# Substitutions in a minibinder designed against ScpB

The target is the SMC-Scp complex subunit ScpB from Atribacterota.

Target sequence: MLQNLLEGLLFSSPHPVSLGEMERVTGRNEEEILHALQELKQSYEAREGALAIRRVGKKWQMIVRPQYGALLRERLRRSFSRTLSRSALETLAIVSLYQPVTKVDIDLRRGVDSTQALRTLLRTGLVTVCGRSSAPGRPFLYRVTEKFFQTFGLEGEEELEKLKRLLGEKGYGTAQQIPGPGRSGLAEKM

Starting binder sequence: MMTKEEKKKKAKEAWKFVEENAPDLQAYKEAIETGDSGYSDEELEKLRAKILKVLLALIEHAILSQ

Co-folded model of the target and the binder:
Amino acid sequence: MLQNLLEGLLFSSPHPVSLGEMERVTGRNEEEILHALQELKQSYEAREGALAIRRVGKKWQMIVRPQYGALLRERLRRSFSRTLSRSALETLAIVSLYQPVTKVDIDLRRGVDSTQALRTLLRTGLVTVCGRSSAPGRPFLYRVTEKFFQTFGLEGEEELEKLKRLLGEKGYGTAQQIPGPGRSGLAEKM
Amino acid sequence: MMTKEEKKKKAKEAWKFVEENAPDLQAYKEAIETGDSGYSDEELEKLRAKILKVLLALIEHAILSQ
Repeated sequence: MLQNLLEGLLFSSPHPVSLGEMERVTGRNEEEILHALQELKQSYEAREGALAIRRVGKKWQMIVRPQYGALLRERLRRSFSRTLSRSALETLAIVSLYQPVTKVDIDLRRGVDSTQALRTLLRTGLVTVCGRSSAPGRPFLYRVTEKFFQTFGLEGEEELEKLKRLLGEKGYGTAQQIPGPGRSGLAEKM
Repeated sequence: MMTKEEKKKKAKEAWKFVEENAPDLQAYKEAIETGDSGYSDEELEKLRAKILKVLLALIEHAILSQ
């Protein structure tokens, strides 16, 4: 029954699913879930059907098998940006560093107007509004999204903050830190 | 502690890494968004590791260019 619940969860989710979410949904521990996921993955491989179970970092997703995926992508072709522009990538980096952040602060750090870059990031779903500043005018505050984490292969906010901490240790002046997983000492014990 | 010349050099190197690996970022993004991939699990994980380095380079460039 665990396998069927995980299968349904993976099918229903528009994004790769973390083990933590699977634990919350099923009430089972990580070891039981990993075992069930491996069995589920194997059963899909043996079926030789259109679908497969894939691991992406520490997350899992249901996908179309590669042999069908290229065909379906070609026939269902959507307009994709080949790459984000330099302006969009620079703006995205600033948001990831300093979120929650206003457009004014983005512009100050970039030295140029970020209106179009920010529109692109909003339209593509890599950035979203997460509130309003208390500053005069109550400008919007921006943050990166789950799609940002997926695009860059991150598990989520915790991993992003670890990367920022690594850059801070190089002495580049960013001091934005979040304690790593297991700040209580249990998960980092080895 | 870095001079302005050292910051410019490292920023250019970081951006060069981002540019050189933009096709891999696009490939990874497509693999995740469409569920359509010609990659094995191992190949996808290696690509993910490279994309994490691209993100680090992008952030490094942003810091050094301020």

All structures and binding outcomes here are computed rather than measured, and may be mistaken.

## 1. H61R and I63N

With H61R and I63N, the candidate ranks far worse than the starting design, which is the initial template. In binder helix 2, H61 hydrogen-bonds to target R86 and contacts E90, while I63 rests against target L97, L167 and Y172. The candidate cannot be placed reliably, and the effects of the two substitutions cannot be separated.

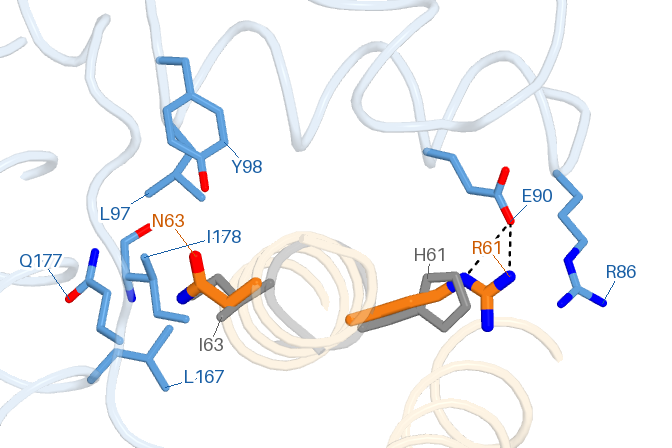
H61R and I63N near target R86, E90, L97 and L167, with old side chains gray, new ones orange and target residues blue. Here and below, any dashes link polar atoms that lie close in one sampled model; a bond that most other predictions lack is treated as absent in the text.

## 2. D36E and H61Y

Combining D36E with H61Y makes the modelled interaction much weaker. The template's loop residue D36 forms a salt bridge with target R73, but the candidate's contacts are uncertain. A second loss involving binder H61 suggests that histidine suits the site by target R86 and E90, although neither candidate isolates it.

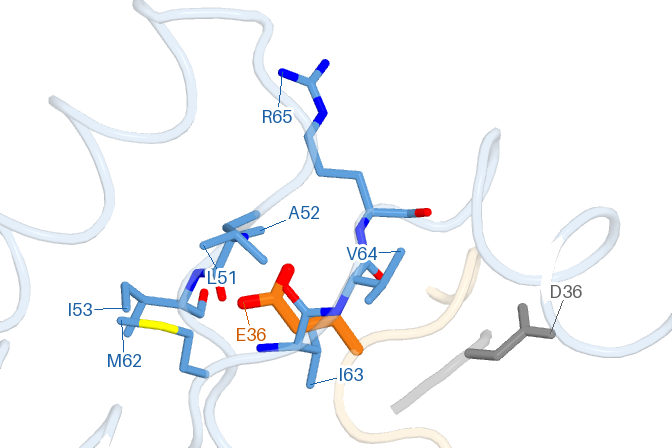
D36E overlaid on the template pose, near target I63, V64 and R65.

## 3. D41E

The D41E candidate is predicted to bind far more weakly. D41, in binder helix 2, makes a salt bridge with target K41. Glutamate keeps the charge and adds a methylene, so reach may matter, but no dependable binding arrangement emerges to explain so large an effect.

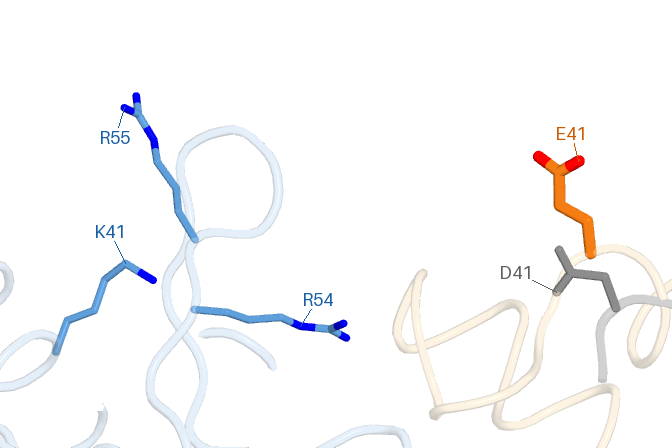
D41E with target K41, R54 and R55.

## 4. I51S and L55Y

I51S and L55Y together rank better, and this candidate becomes the template. Both lie in binder helix 2, where S51 still contacts target F152. Y55 keeps leucine's contacts with target F148, F152, L154 and L163, reaches L160, and hydrogen-bonds to S96. Tyrosine plausibly suits a hydrophobic pocket that also offers a polar partner, though neither substitution is tested alone.

Elsewhere, binder Y28 meets target V56, and hydrogen bonds form from the binder's I32 backbone to target Q61 and from binder E33 to target S81. Binder L56 loses contact with target L167.

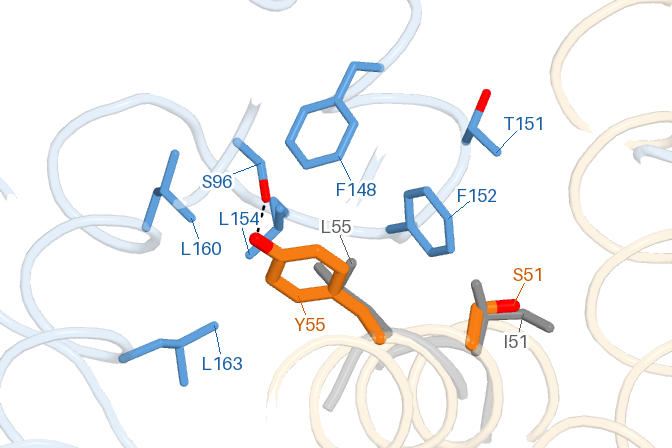
I51S and L55Y among target S96, F148, F152, L154, L160 and L163.

## 5. E60I

E60I greatly weakens the modelled interaction. E60, in binder helix 2, lies against target Y172 and hydrogen-bonds to it. An isoleucine side chain cannot make that bond, a possible cause of the loss, although the candidate's placement is unresolved.

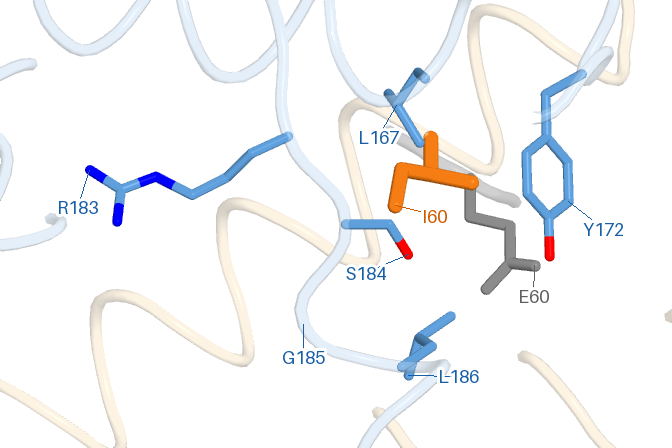
E60I overlaid on the template pose, beside target L167 and Y172.

## 6. D36N

D36N leaves the ranking about the same and is not retained. The binder loop residue trades its contact with target G69 and its salt bridge with R73 for contacts with target I63 and V64, while the backbone of binder S37 gains a hydrogen bond to R73. The negative charge appears dispensable, perhaps because the loop finds other partners.

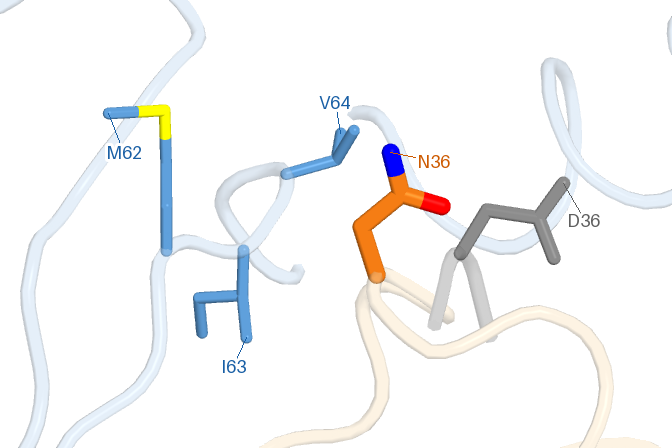
D36N near target M62, I63 and V64, with the template overlaid on the new pose.

## 7. G35N and Y55E

The candidate carrying G35N and Y55E ranks worse. It sits differently on the target: E55 lies by target L97 and hydrogen-bonds to Y98, away from the pocket that Y55 fills. Binder loop residue G35 only grazes the target, and N35 makes no lasting contact. The cost of burying a carboxylate in that pocket could explain the shift, but G35N may contribute.

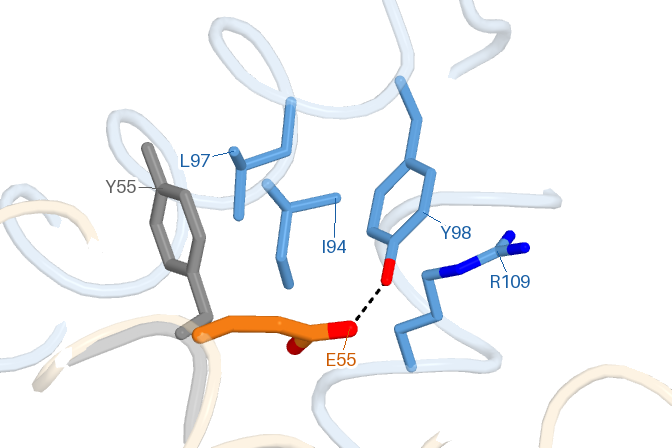
Y55E near target I94, L97, Y98 and R109, with the template overlaid on the new pose.

## 8. K29N and L52V

With K29N and L52V, predicted binding is much weaker. In the template, K29 of helix 1 contacts target S81 and T151 and hydrogen-bonds to the R82 backbone. Binder L52, in helix 2, touches target L154 and shares a backbone hydrogen bond with F152. Valine is shorter and less favorable in helices, which might disturb this fit, but no trustworthy complex shows which substitution matters.

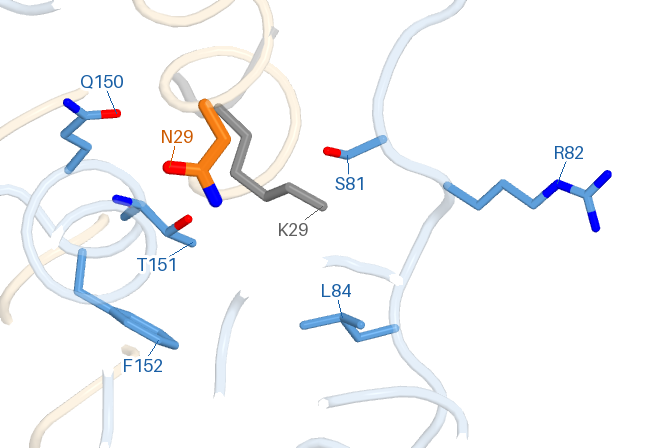
K29N overlaid on the template pose, with target S81, R82 and T151.

## 9. L58I

L58I ranks far worse than the template. L58, in binder helix 2, nestles against target L89, A93 and F152, whereas I58 meets target L97 in an altered binding arrangement. The two residues are alike in size and hydrophobicity, so branching closer to the backbone probably spoils the fit.

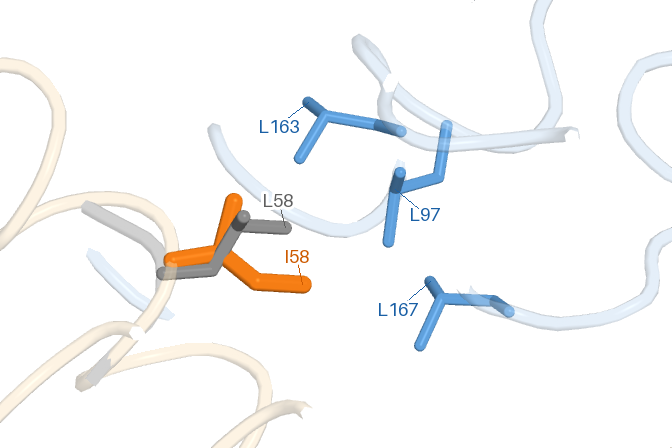
L58I near target L97, L163 and L167, with the template overlaid on the new pose.

## 10. W15Q and I59W

After W15Q and I59W, the modelled interaction gets much weaker. In the template, W15 of helix 1 covers target R86 and L89, and I59 of helix 2 contacts target L97 and L167. The binder repositions, with W59 against target L92, F148 and F152 and Q15 only brushing target L166. Removing one large ring, adding another, or both could drive the move.

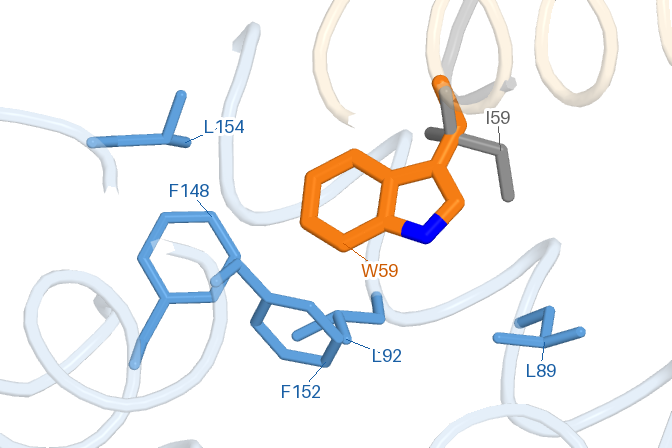
I59W near target L92, F148 and F152, with the template overlaid on the new pose.

## 11. Y39K

The Y39K candidate is predicted to bind more tightly and becomes the template, keeping S51 and Y55. Y39, in the loop between the binder's helices, has no persistent target partner, and K39 makes only glancing contact with target P66. These contacts do not explain the gain.

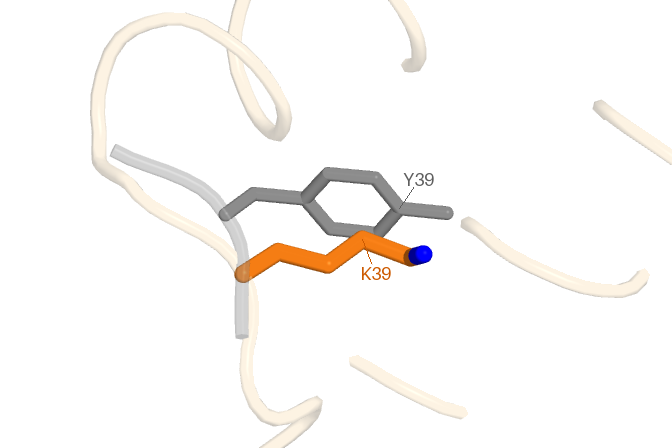
Y39K, with no target residue close enough to be drawn.

## 12. K29M

K29M leaves predicted binding essentially unchanged, and the template keeps lysine. Methionine gives up the hydrogen bond to the target R82 backbone and leans on target T151, while binder Y28 and D36 lose contact with target G153 and G69, respectively. This tolerance hints that L52V matters in candidate 8, although asparagine need not behave like methionine.

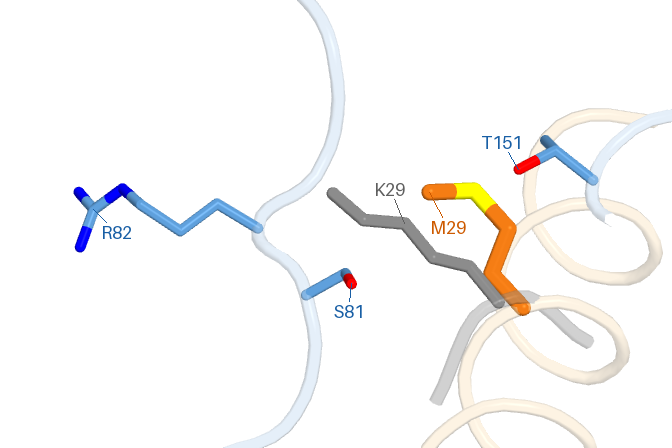
K29M beside target S81, R82 and T151.

## 13. S51Y

With S51Y, the candidate ranks far worse. Both side chains contact target F152, but binder helix 1 loses the hydrogen bonds from K29 to the target R82 backbone and from the A31 backbone to target R54. Binder I32 also parts from target P16, and a salt bridge gained between binder R48 and target E159 does not compensate. Since isoleucine and serine are both accommodated here, the bulkier ring may displace helix 1.

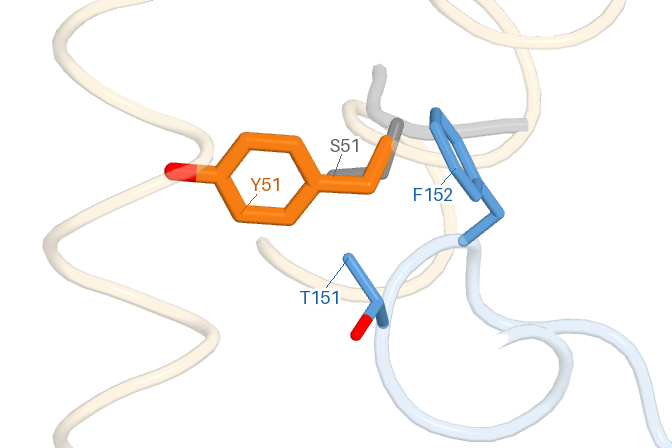
S51Y next to target T151 and F152.

## 14. D36Y and R48T

Pairing D36Y with R48T sharply weakens the modelled interaction. In the template, D36 hydrogen-bonds to the target A70 backbone and, through its own backbone, to R73. Binder R48, in helix 2, lies along target G57 and G153 and hydrogen-bonds to the G153 backbone. Threonine probably lacks the reach for this, but the candidate has no well-defined placement and D36Y may also be harmful.

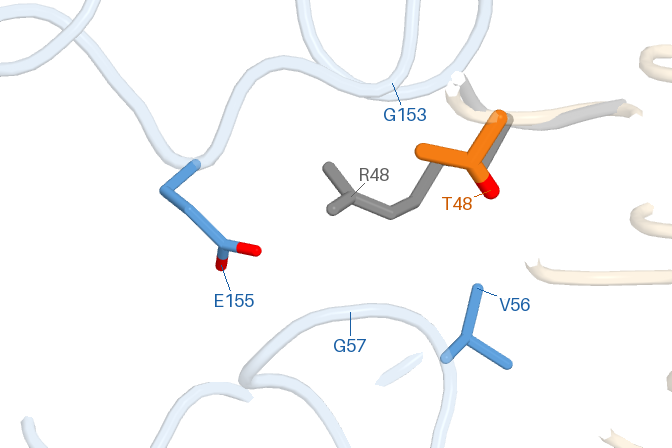
R48T overlaid on the template pose, near target V56, G57, G153 and E155.

## 15. R48F and L52A

The candidate with R48F and L52A is predicted to bind far more weakly. Both original residues engage the target loop at G153, and L52 also contacts target L154. Phenylalanine cannot supply arginine's side-chain hydrogen bond, and alanine removes most of leucine's nonpolar surface. Either could account for the loss, as the new contacts cannot be established.

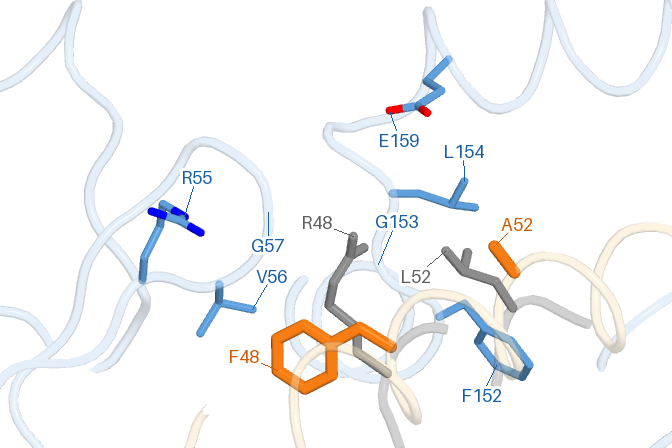
R48F and L52A with target G57, F152, G153 and L154.

## 16. I59L

I59L ranks worse and is not carried forward. Leucine touches the same target residues as isoleucine: A93, L97 and L167. Binder L56 and E60 gain contact with target L167, but binder W15, L25 and I32 lose target L89, T151 and V56, respectively. The changed branching may subtly unseat helix 1.

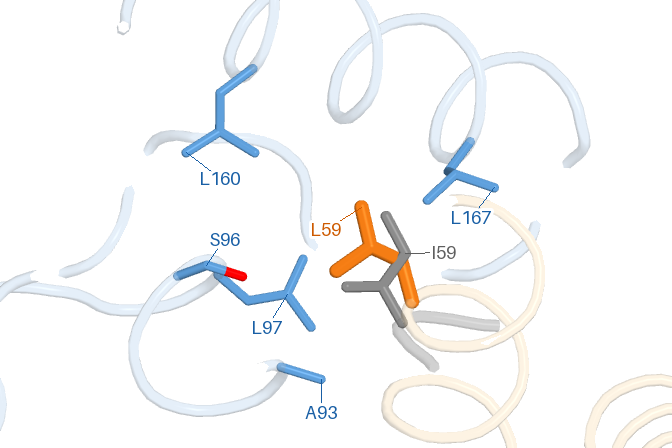
I59L among target A93, L97 and L167.

## Final design and what the predictions favor

The best design is candidate 11, which carries Y39K, I51S and L55Y and ranks far better than the starting binder.

Final binder sequence: MMTKEEKKKKAKEAWKFVEENAPDLQAYKEAIETGDSGKSDEELEKLRAKSLKVYLALIEHAILSQ

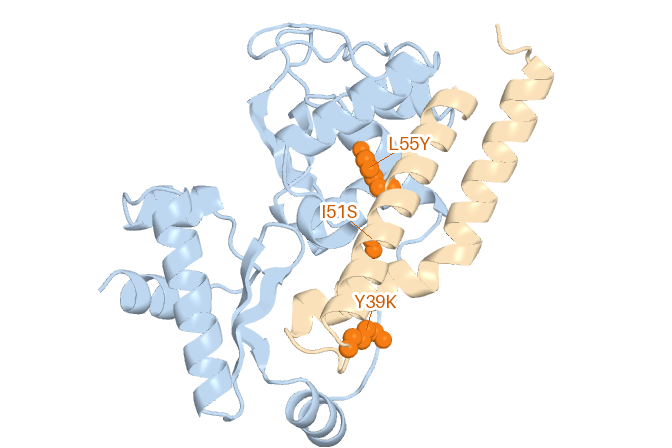
The whole final complex, with the target pale blue, the binder pale orange and the side chains that differ from the start as orange spheres.

The predictions favor a closely fitted hydrophobic face on binder helix 2: leucine at 52 and 58, isoleucine at 59, and tyrosine at 55, whose ring fills the pocket by target F148 and F152 while its hydroxyl reaches S96. Tyrosine's benefit is seen only together with serine at 51. From helix 1, W15 extends this face over target L89.

Around that core, the favored binder keeps polar side chains: R48 for the target G153 backbone, E60 for target Y172 and H61 for target R86. Support for W15, R48, L52 and H61 comes only from paired substitutions. Lysine at 39 and aspartate at 41 are also preferred, for unclear reasons, while position 29 tolerates methionine and 36 tolerates asparagine.

The predictions argue against a bulky ring at 51, a nonpolar replacement at 60 and, less certainly, a negative charge at 55. Even conservative substitutions call for caution, since D41E, L58I and I59L each weaken the modelled interaction.